# Mutating a nanobody against a Cu-Zn superoxide dismutase

The target is superoxide dismutase [Cu-Zn] from Paenibacillus.

Target sequence: MKSLTIIMTVSLGLLALTGCQNVKSAATTEAASPPSELKVSLIGMSGQSIGTAKLTSVQEGVQIELQVSGLTPGLHGLHFHEKAICEAPSFESAGAHFNPMKKEHGFLNPKGAHAGDLPNLVVDEQGNGKFNAITKAVVMLPNKSNSLLKQGGTSLVIHEKEDDLKTDPTGNSGKRIACGAVK

Starting nanobody, numbered sequentially along the chain: QVQLVESGGGLVQAGGSLRLSCTASGRTISSDIMAWFRQAPGKERDRVSAIIGGGVNTWYHDSVKGRFTISRDNAKNTVYLQMNSLKPEDTAVYYCAADRYFGGFGEEDYDYWGQGTQVTVSS

Co-folded model of the target and the binder:
Amino acid sequence: MKSLTIIMTVSLGLLALTGCQNVKSAATTEAASPPSELKVSLIGMSGQSIGTAKLTSVQEGVQIELQVSGLTPGLHGLHFHEKAICEAPSFESAGAHFNPMKKEHGFLNPKGAHAGDLPNLVVDEQGNGKFNAITKAVVMLPNKSNSLLKQGGTSLVIHEKEDDLKTDPTGNSGKRIACGAVK
Amino acid sequence: QVQLVESGGGLVQAGGSLRLSCTASGRTISSDIMAWFRQAPGKERDRVSAIIGGGVNTWYHDSVKGRFTISRDNAKNTVYLQMNSLKPEDTAVYYCAADRYFGGFGEEDYDYWGQGTQVTVSS
């Protein structure tokens, strides 16, 4: 709705330096380049901030740098989910694991993996989690089926238990304890 | 430059054992998905076993469950495949591979490959 008017107004507000440069045509115009870097704010089950992730487009795929606190020590499932909607406390609003290629869960499953599948997050004895990995299974170009920035976005979700990396549909990782919208 | 180097292949009688080793150089493989693949004559290359993390997250093809054990020694940057109760059907070139970027299950998702080591099991 109002895409042409909203785009021009939002471009002036966000892209004040470059928004007016795209006066080529009223016909179909290619979208502006997607961000190469995106900050994700994660909330816990009470709606409290627990930390952030930085998503960066790199040659090999998307680099994920995550820092969170206030979690139980040990391994936690970590996945991209299909909707950028983080309604505490359950985060069911985030939908299922992001799975545009219609695969099963897990790197150790012959029918896997989901594009949104990731290694487990390790949380130390102080309740702090740090994660740094590059996945080639997703991109941030919005016009790709495996895009984290597709229509409706995606979310980054932390689960209460370790992901076994093989059992469909969730790796037995339990309930969702944190969520950050990717949009 | 990342290199994966397999060793420990050879000729063995049916019922025997071999231990394959895969040593990495150029990067630490402790956070990668590590796998052994094999290719028998006239067949596609298939994943035989895989390991993620500290060793509790393992996978075995049904044809080798109970006979093969994958393990890793992160201090030596090495992955092992202990192969017991070998059968002629286990005859293949065995490859070590690493999925650094978490692409998935198939061989196209593995980013680094060794040269392979021949395992031959005689009747």

All structures here are computed models, and the effects on binding are predicted from them, not measured.

## 1. Y101N+F105W

Per the model, Y101N+F105W moves binding sharply downward from the starting design. Both CDR3 rings originally lie against the target, Y101 on its E60, I134 and K136, and F105 on its L108, N109 and P110. The mutant cannot be placed reliably, so its contacts offer no explanation, and neither mutation can be singled out.

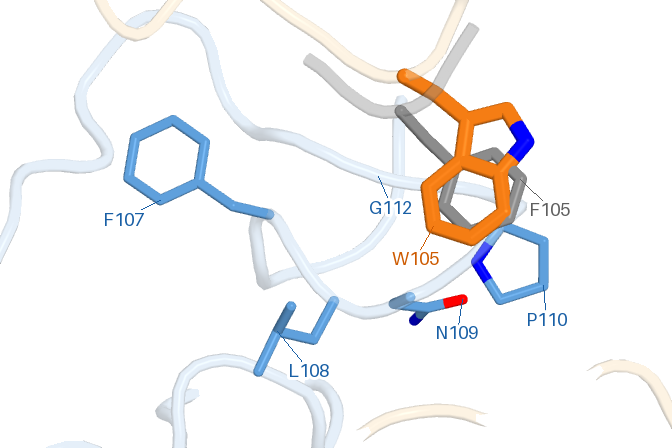
F105W beside target F107 to P110, with the old side chain gray, the new one orange and target residues blue. Here and below, any dashes link polar atoms that lie close in one sampled model; the description keeps to bonds found in a majority of the models.

## 2. G103Y

For this binder, G103Y is predicted to hinder binding severely. The CDR3 glycine only grazes target K136, and with tyrosine there the model finds no convincing arrangement. The starting loop may depend on glycine's small size or flexibility.

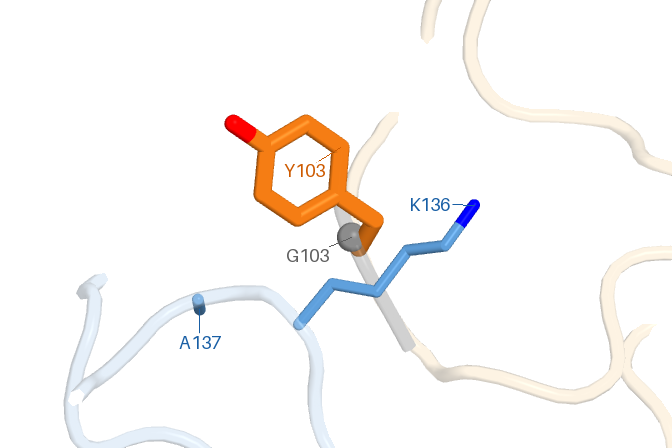
G103Y near target K136 and A137.

## 3. T58Y+Y101T

In predicted binding, the T58Y+Y101T variant is greatly impaired. In CDR2, residue 58 keeps its backbone hydrogen bond to target K166. Threonine at 101 still holds target I134 and K136 but loses E60, which forms a salt bridge with binder R100 instead. The missing ring is a plausible cause, though T58Y could contribute.

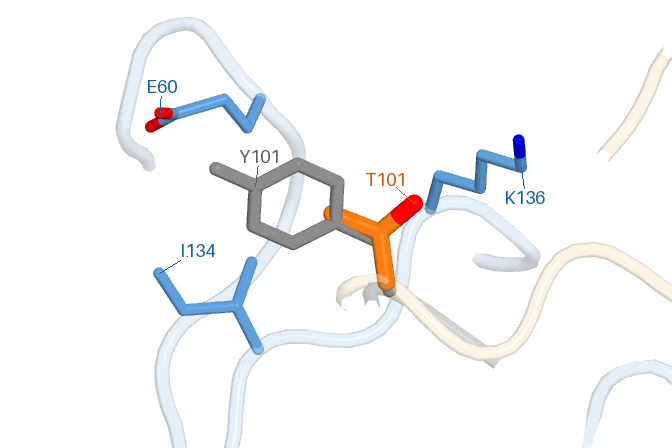
Y101T with target E60, I134 and K136.

## 4. W59F+G103Q

Modelled binding after W59F+G103Q falls below the running best, still the starting design. CDR2's W59 spans target L108 and P110, whereas the smaller phenylalanine reaches only L108. Glutamine at 103 settles against target K136, but binder D109 loses its backbone hydrogen bond to that lysine. Either loss could matter.

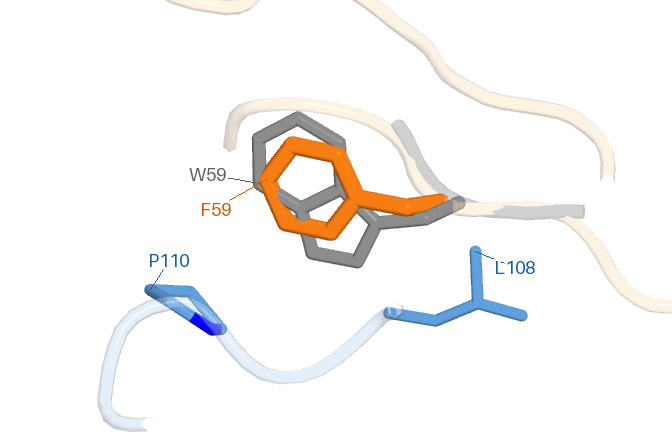
W59F next to target L108 and P110.

## 5. N57K

N57K is predicted to help binding. The CDR2 asparagine rests on target L165, and lysine keeps that contact while reaching target E162 to form a salt bridge. A long side chain with a positive tip seems well suited to this acidic loop. This design becomes the running best.

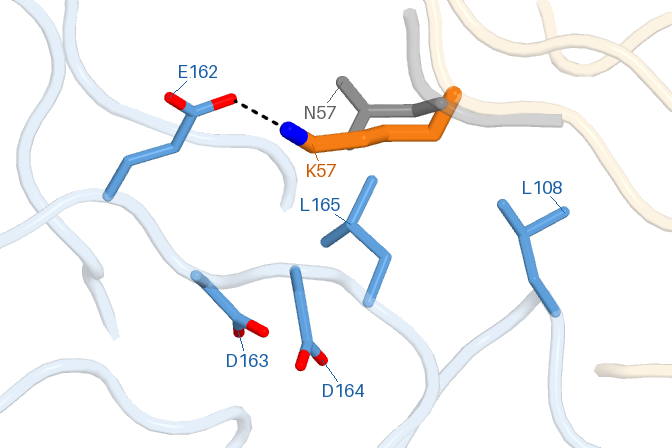
N57K by target L108 and the loop from E162 to L165.

## 6. G54P+Y110F

Binding-wise, the G54P+Y110F variant is computed to be improved. Where CDR2's G54 only skims target L75 and N120, proline sits against both and adds V122. CDR3 residue 110 hardly meets target K136 before or after. Elsewhere, binder F105 gains contact with target F107, while framework R47 loses its hydrogen bond to that residue's backbone. Proline's added packing looks the likelier cause, but it is not tested alone. Both mutations carry forward.

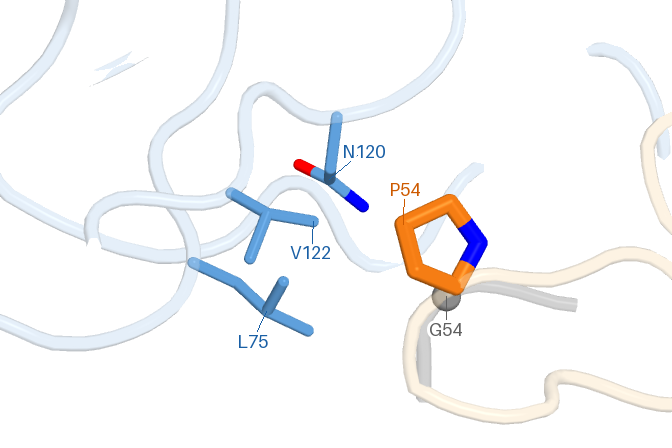
G54P with target L75, N120 and V122.

## 7. G103Y

On the new running best, G103Y moves modelled binding downward. Tyrosine turns a glancing touch on target K136 into packing against K136 and A137, and binder F102 picks up target A133. However, binder D109 loses its backbone hydrogen bond to K136, as in design 4. A bulky side chain here may disturb how the rest of CDR3 sits.

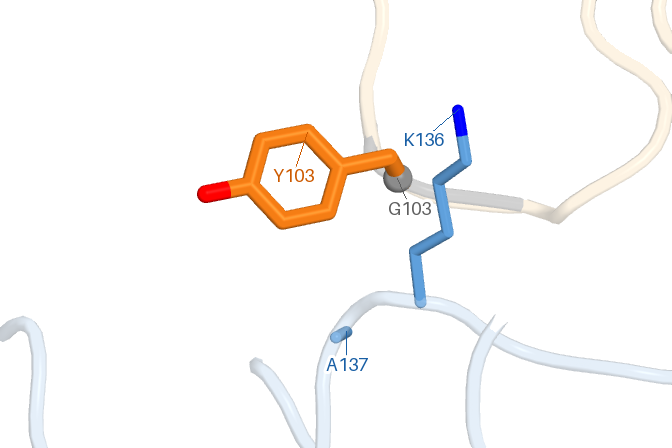
G103Y alongside target K136 and A137.

## 8. F102L+G103Y

F102L+G103Y is expected to hinder binding badly. Leucine keeps the phenylalanine's contacts with target F107 and P119 and adds T135, while the tyrosine again lies on target K136 and A137. The contacts do not account for the drop. Since it exceeds that for G103Y alone, the aromatic ring at 102 probably supplies something leucine cannot, at least beside this tyrosine.

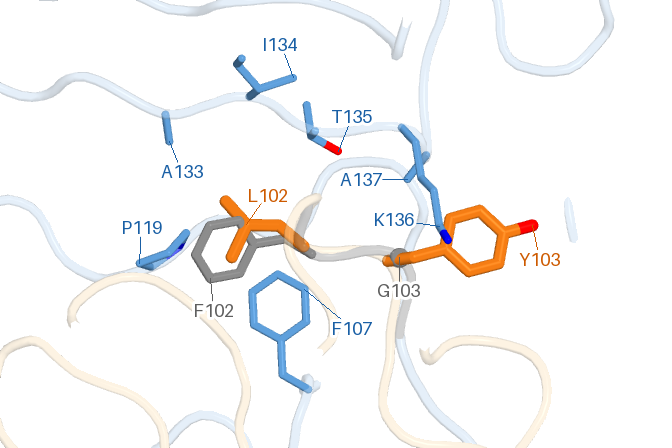
F102L+G103Y among target F107, P119 and A133 to A137.

## 9. G106D

In predicted binding, the G106D variant is essentially unchanged. This CDR3 glycine has no lasting contact, and aspartate adds a salt bridge to the target's K103. The pairing may only repay the cost of taking water away from two charges. The mutation is not kept.

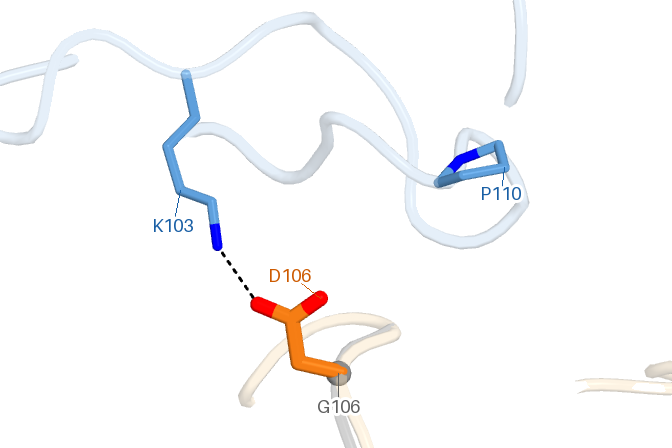
G106D near target K103 and P110.

## 10. I33L+D99Q

Per the model, I33L+D99Q moves binding upward from the running best. Direct contacts say little about why: CDR1's I33 leans on target F107, whereas leucine only brushes F107 and L108, and CDR3 residue 99 trades a faint touch on target K136 for one on F107.

The clearer change is nearby. Binder F102 gains packing on target A133 and a backbone-to-backbone hydrogen bond with I134, while binder Y101's backbone still bonds to target K136, though no longer to its backbone. The pair may let CDR3 settle better along the target strand. Both mutations carry forward, their contributions unseparated.

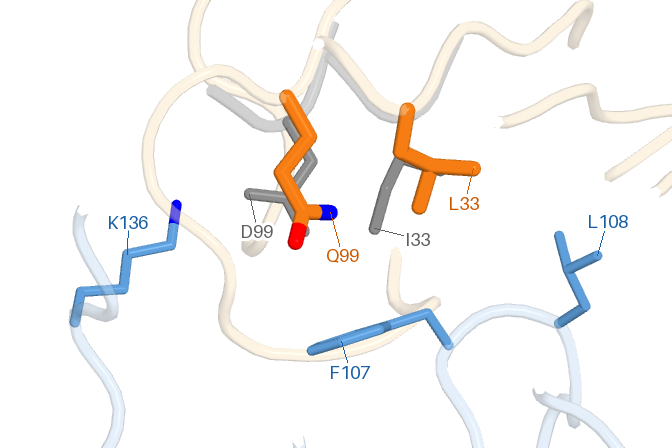
I33L+D99Q with target F107, L108 and K136.

## 11. F105Y

For this binder, F105Y is predicted to hinder binding. Phenylalanine covers target F107, L108, N109 and P110, and tyrosine gives up F107. Binder R47 and W59 also lose target P110. The added hydroxyl seems to fit poorly in this largely nonpolar cluster.

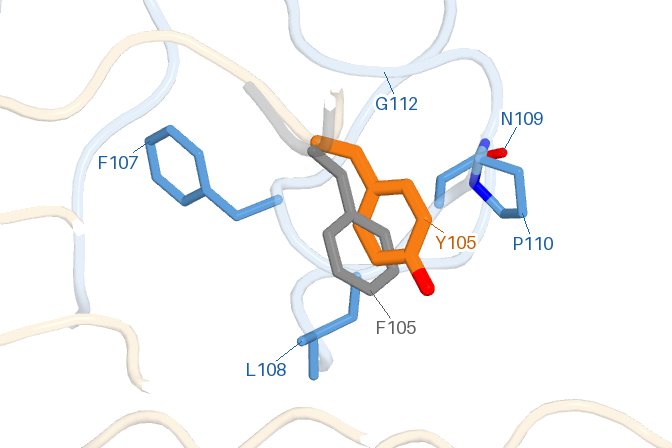
F105Y against target F107 to P110 and G112.

## 12. G104S+F105I

Binding-wise, the G104S+F105I variant is heavily impaired in the model. Serine, like glycine, only grazes target F107, G112 and A113. Isoleucine retains just L108 of the target stretch that F105 covers, and binder R47 loses target P110. A branched side chain is probably a poor substitute for the flat ring, although serine may also constrain the loop.

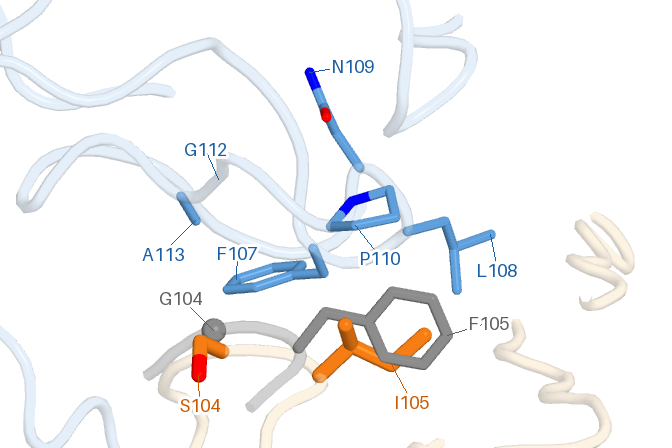
G104S+F105I beside target F107 to P110, G112 and A113.

## 13. K57H

After K57H, computed binding moves neither up nor down appreciably. Histidine replaces the salt bridge to target E162 with a hydrogen bond and lies against E162, D164 and L165, while binder I52 gains target F107. A full positive charge thus appears dispensable. Lysine stays.

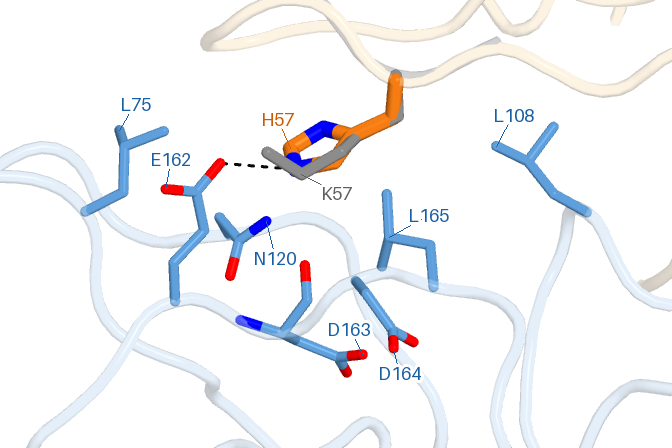
K57H by the target loop from E162 to L165.

## 14. G103Y

With I33L+D99Q now in place, G103Y is predicted to be roughly binding-neutral. Glycine lightly touches target F107, A113, K136 and A137, and tyrosine presses on the last two. Unlike in design 7, binder D109 keeps its hydrogen bond. The reseated loop may accommodate the ring better, but with no clear gain, glycine remains.

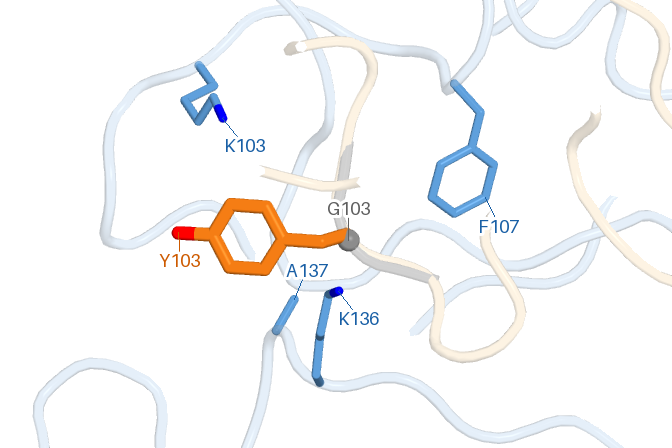
G103Y with target K103, F107, K136 and A137.

## 15. K57Y

In modelled binding, the K57Y variant is about unchanged. Tyrosine swaps the salt bridge for a hydrogen bond to target E162 and spreads over L75, E162, D164 and L165. Binder I52 again gains target F107. Broader packing may offset the lost charge, and the running best stands.

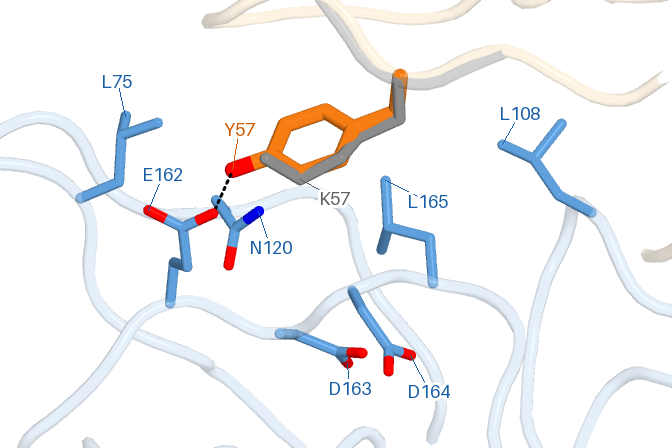
K57Y near target L75 and E162 to L165.

## 16. V56S+K57H

Per the model, V56S+K57H leaves binding about level with the running best. CDR2 residue 56 makes no persistent target contact as valine or serine, and histidine repeats its contacts with target E162, D164 and L165. The match to design 13 suggests that V56S does little. Neither mutation is kept.

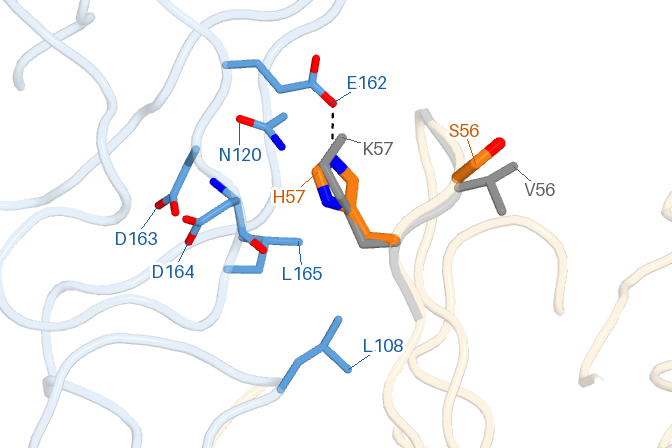
V56S+K57H alongside target E162 to L165.

## What this target wants from a binder

The best overall is design 10, which carries I33L+G54P+N57K+D99Q+Y110F. It is predicted to bind far better than the start, with a confidently modelled interface.

Final sequence: QVQLVESGGGLVQAGGSLRLSCTASGRTISSDLMAWFRQAPGKERDRVSAIIGPGVKTWYHDSVKGRFTISRDNAKNTVYLQMNSLKPEDTAVYYCAAQRYFGGFGEEDFDYWGQGTQVTVSS

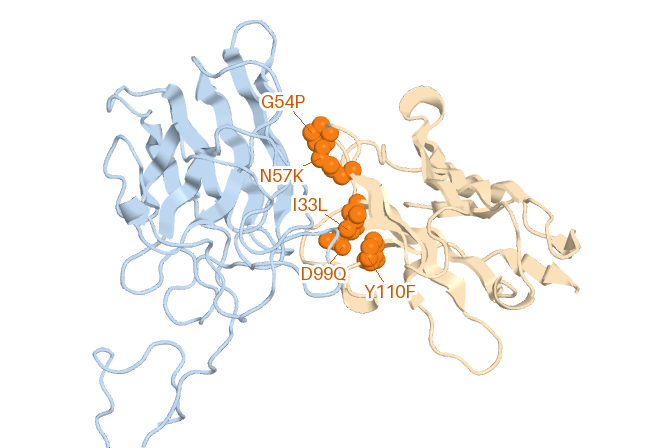
The final complex, with the target pale blue, the binder pale orange and side chains that differ from the start as orange spheres.

The predictions favor an aromatic CDR3: Y101 on target E60, I134 and K136, F102 on target F107, P119 and A133, and F105 across target F107 to P110. The evidence is cleanest at 105, where even tyrosine does worse, while 101 and 102 are changed only in pairs. Polar contacts accompany the rings, with F102's backbone bonding along target I134 to K136, and binder D109 and D111 engaging K136.

In CDR2, the predictions favor a residue at 57 that can make a polar contact with target E162 while resting on L165, and lysine, histidine and tyrosine serve about equally. Proline at 54, gained together with Y110F, covers target L75, N120 and V122, while W59 spans target L108 and P110. I33L+D99Q suggests that residues with little direct contact can matter too.

The models argue against shrinking the interface aromatics or adding a hydroxyl at 105. Glycine is the safest choice at binder position 103, where a larger side chain adds contacts but is at best neutral for predicted binding.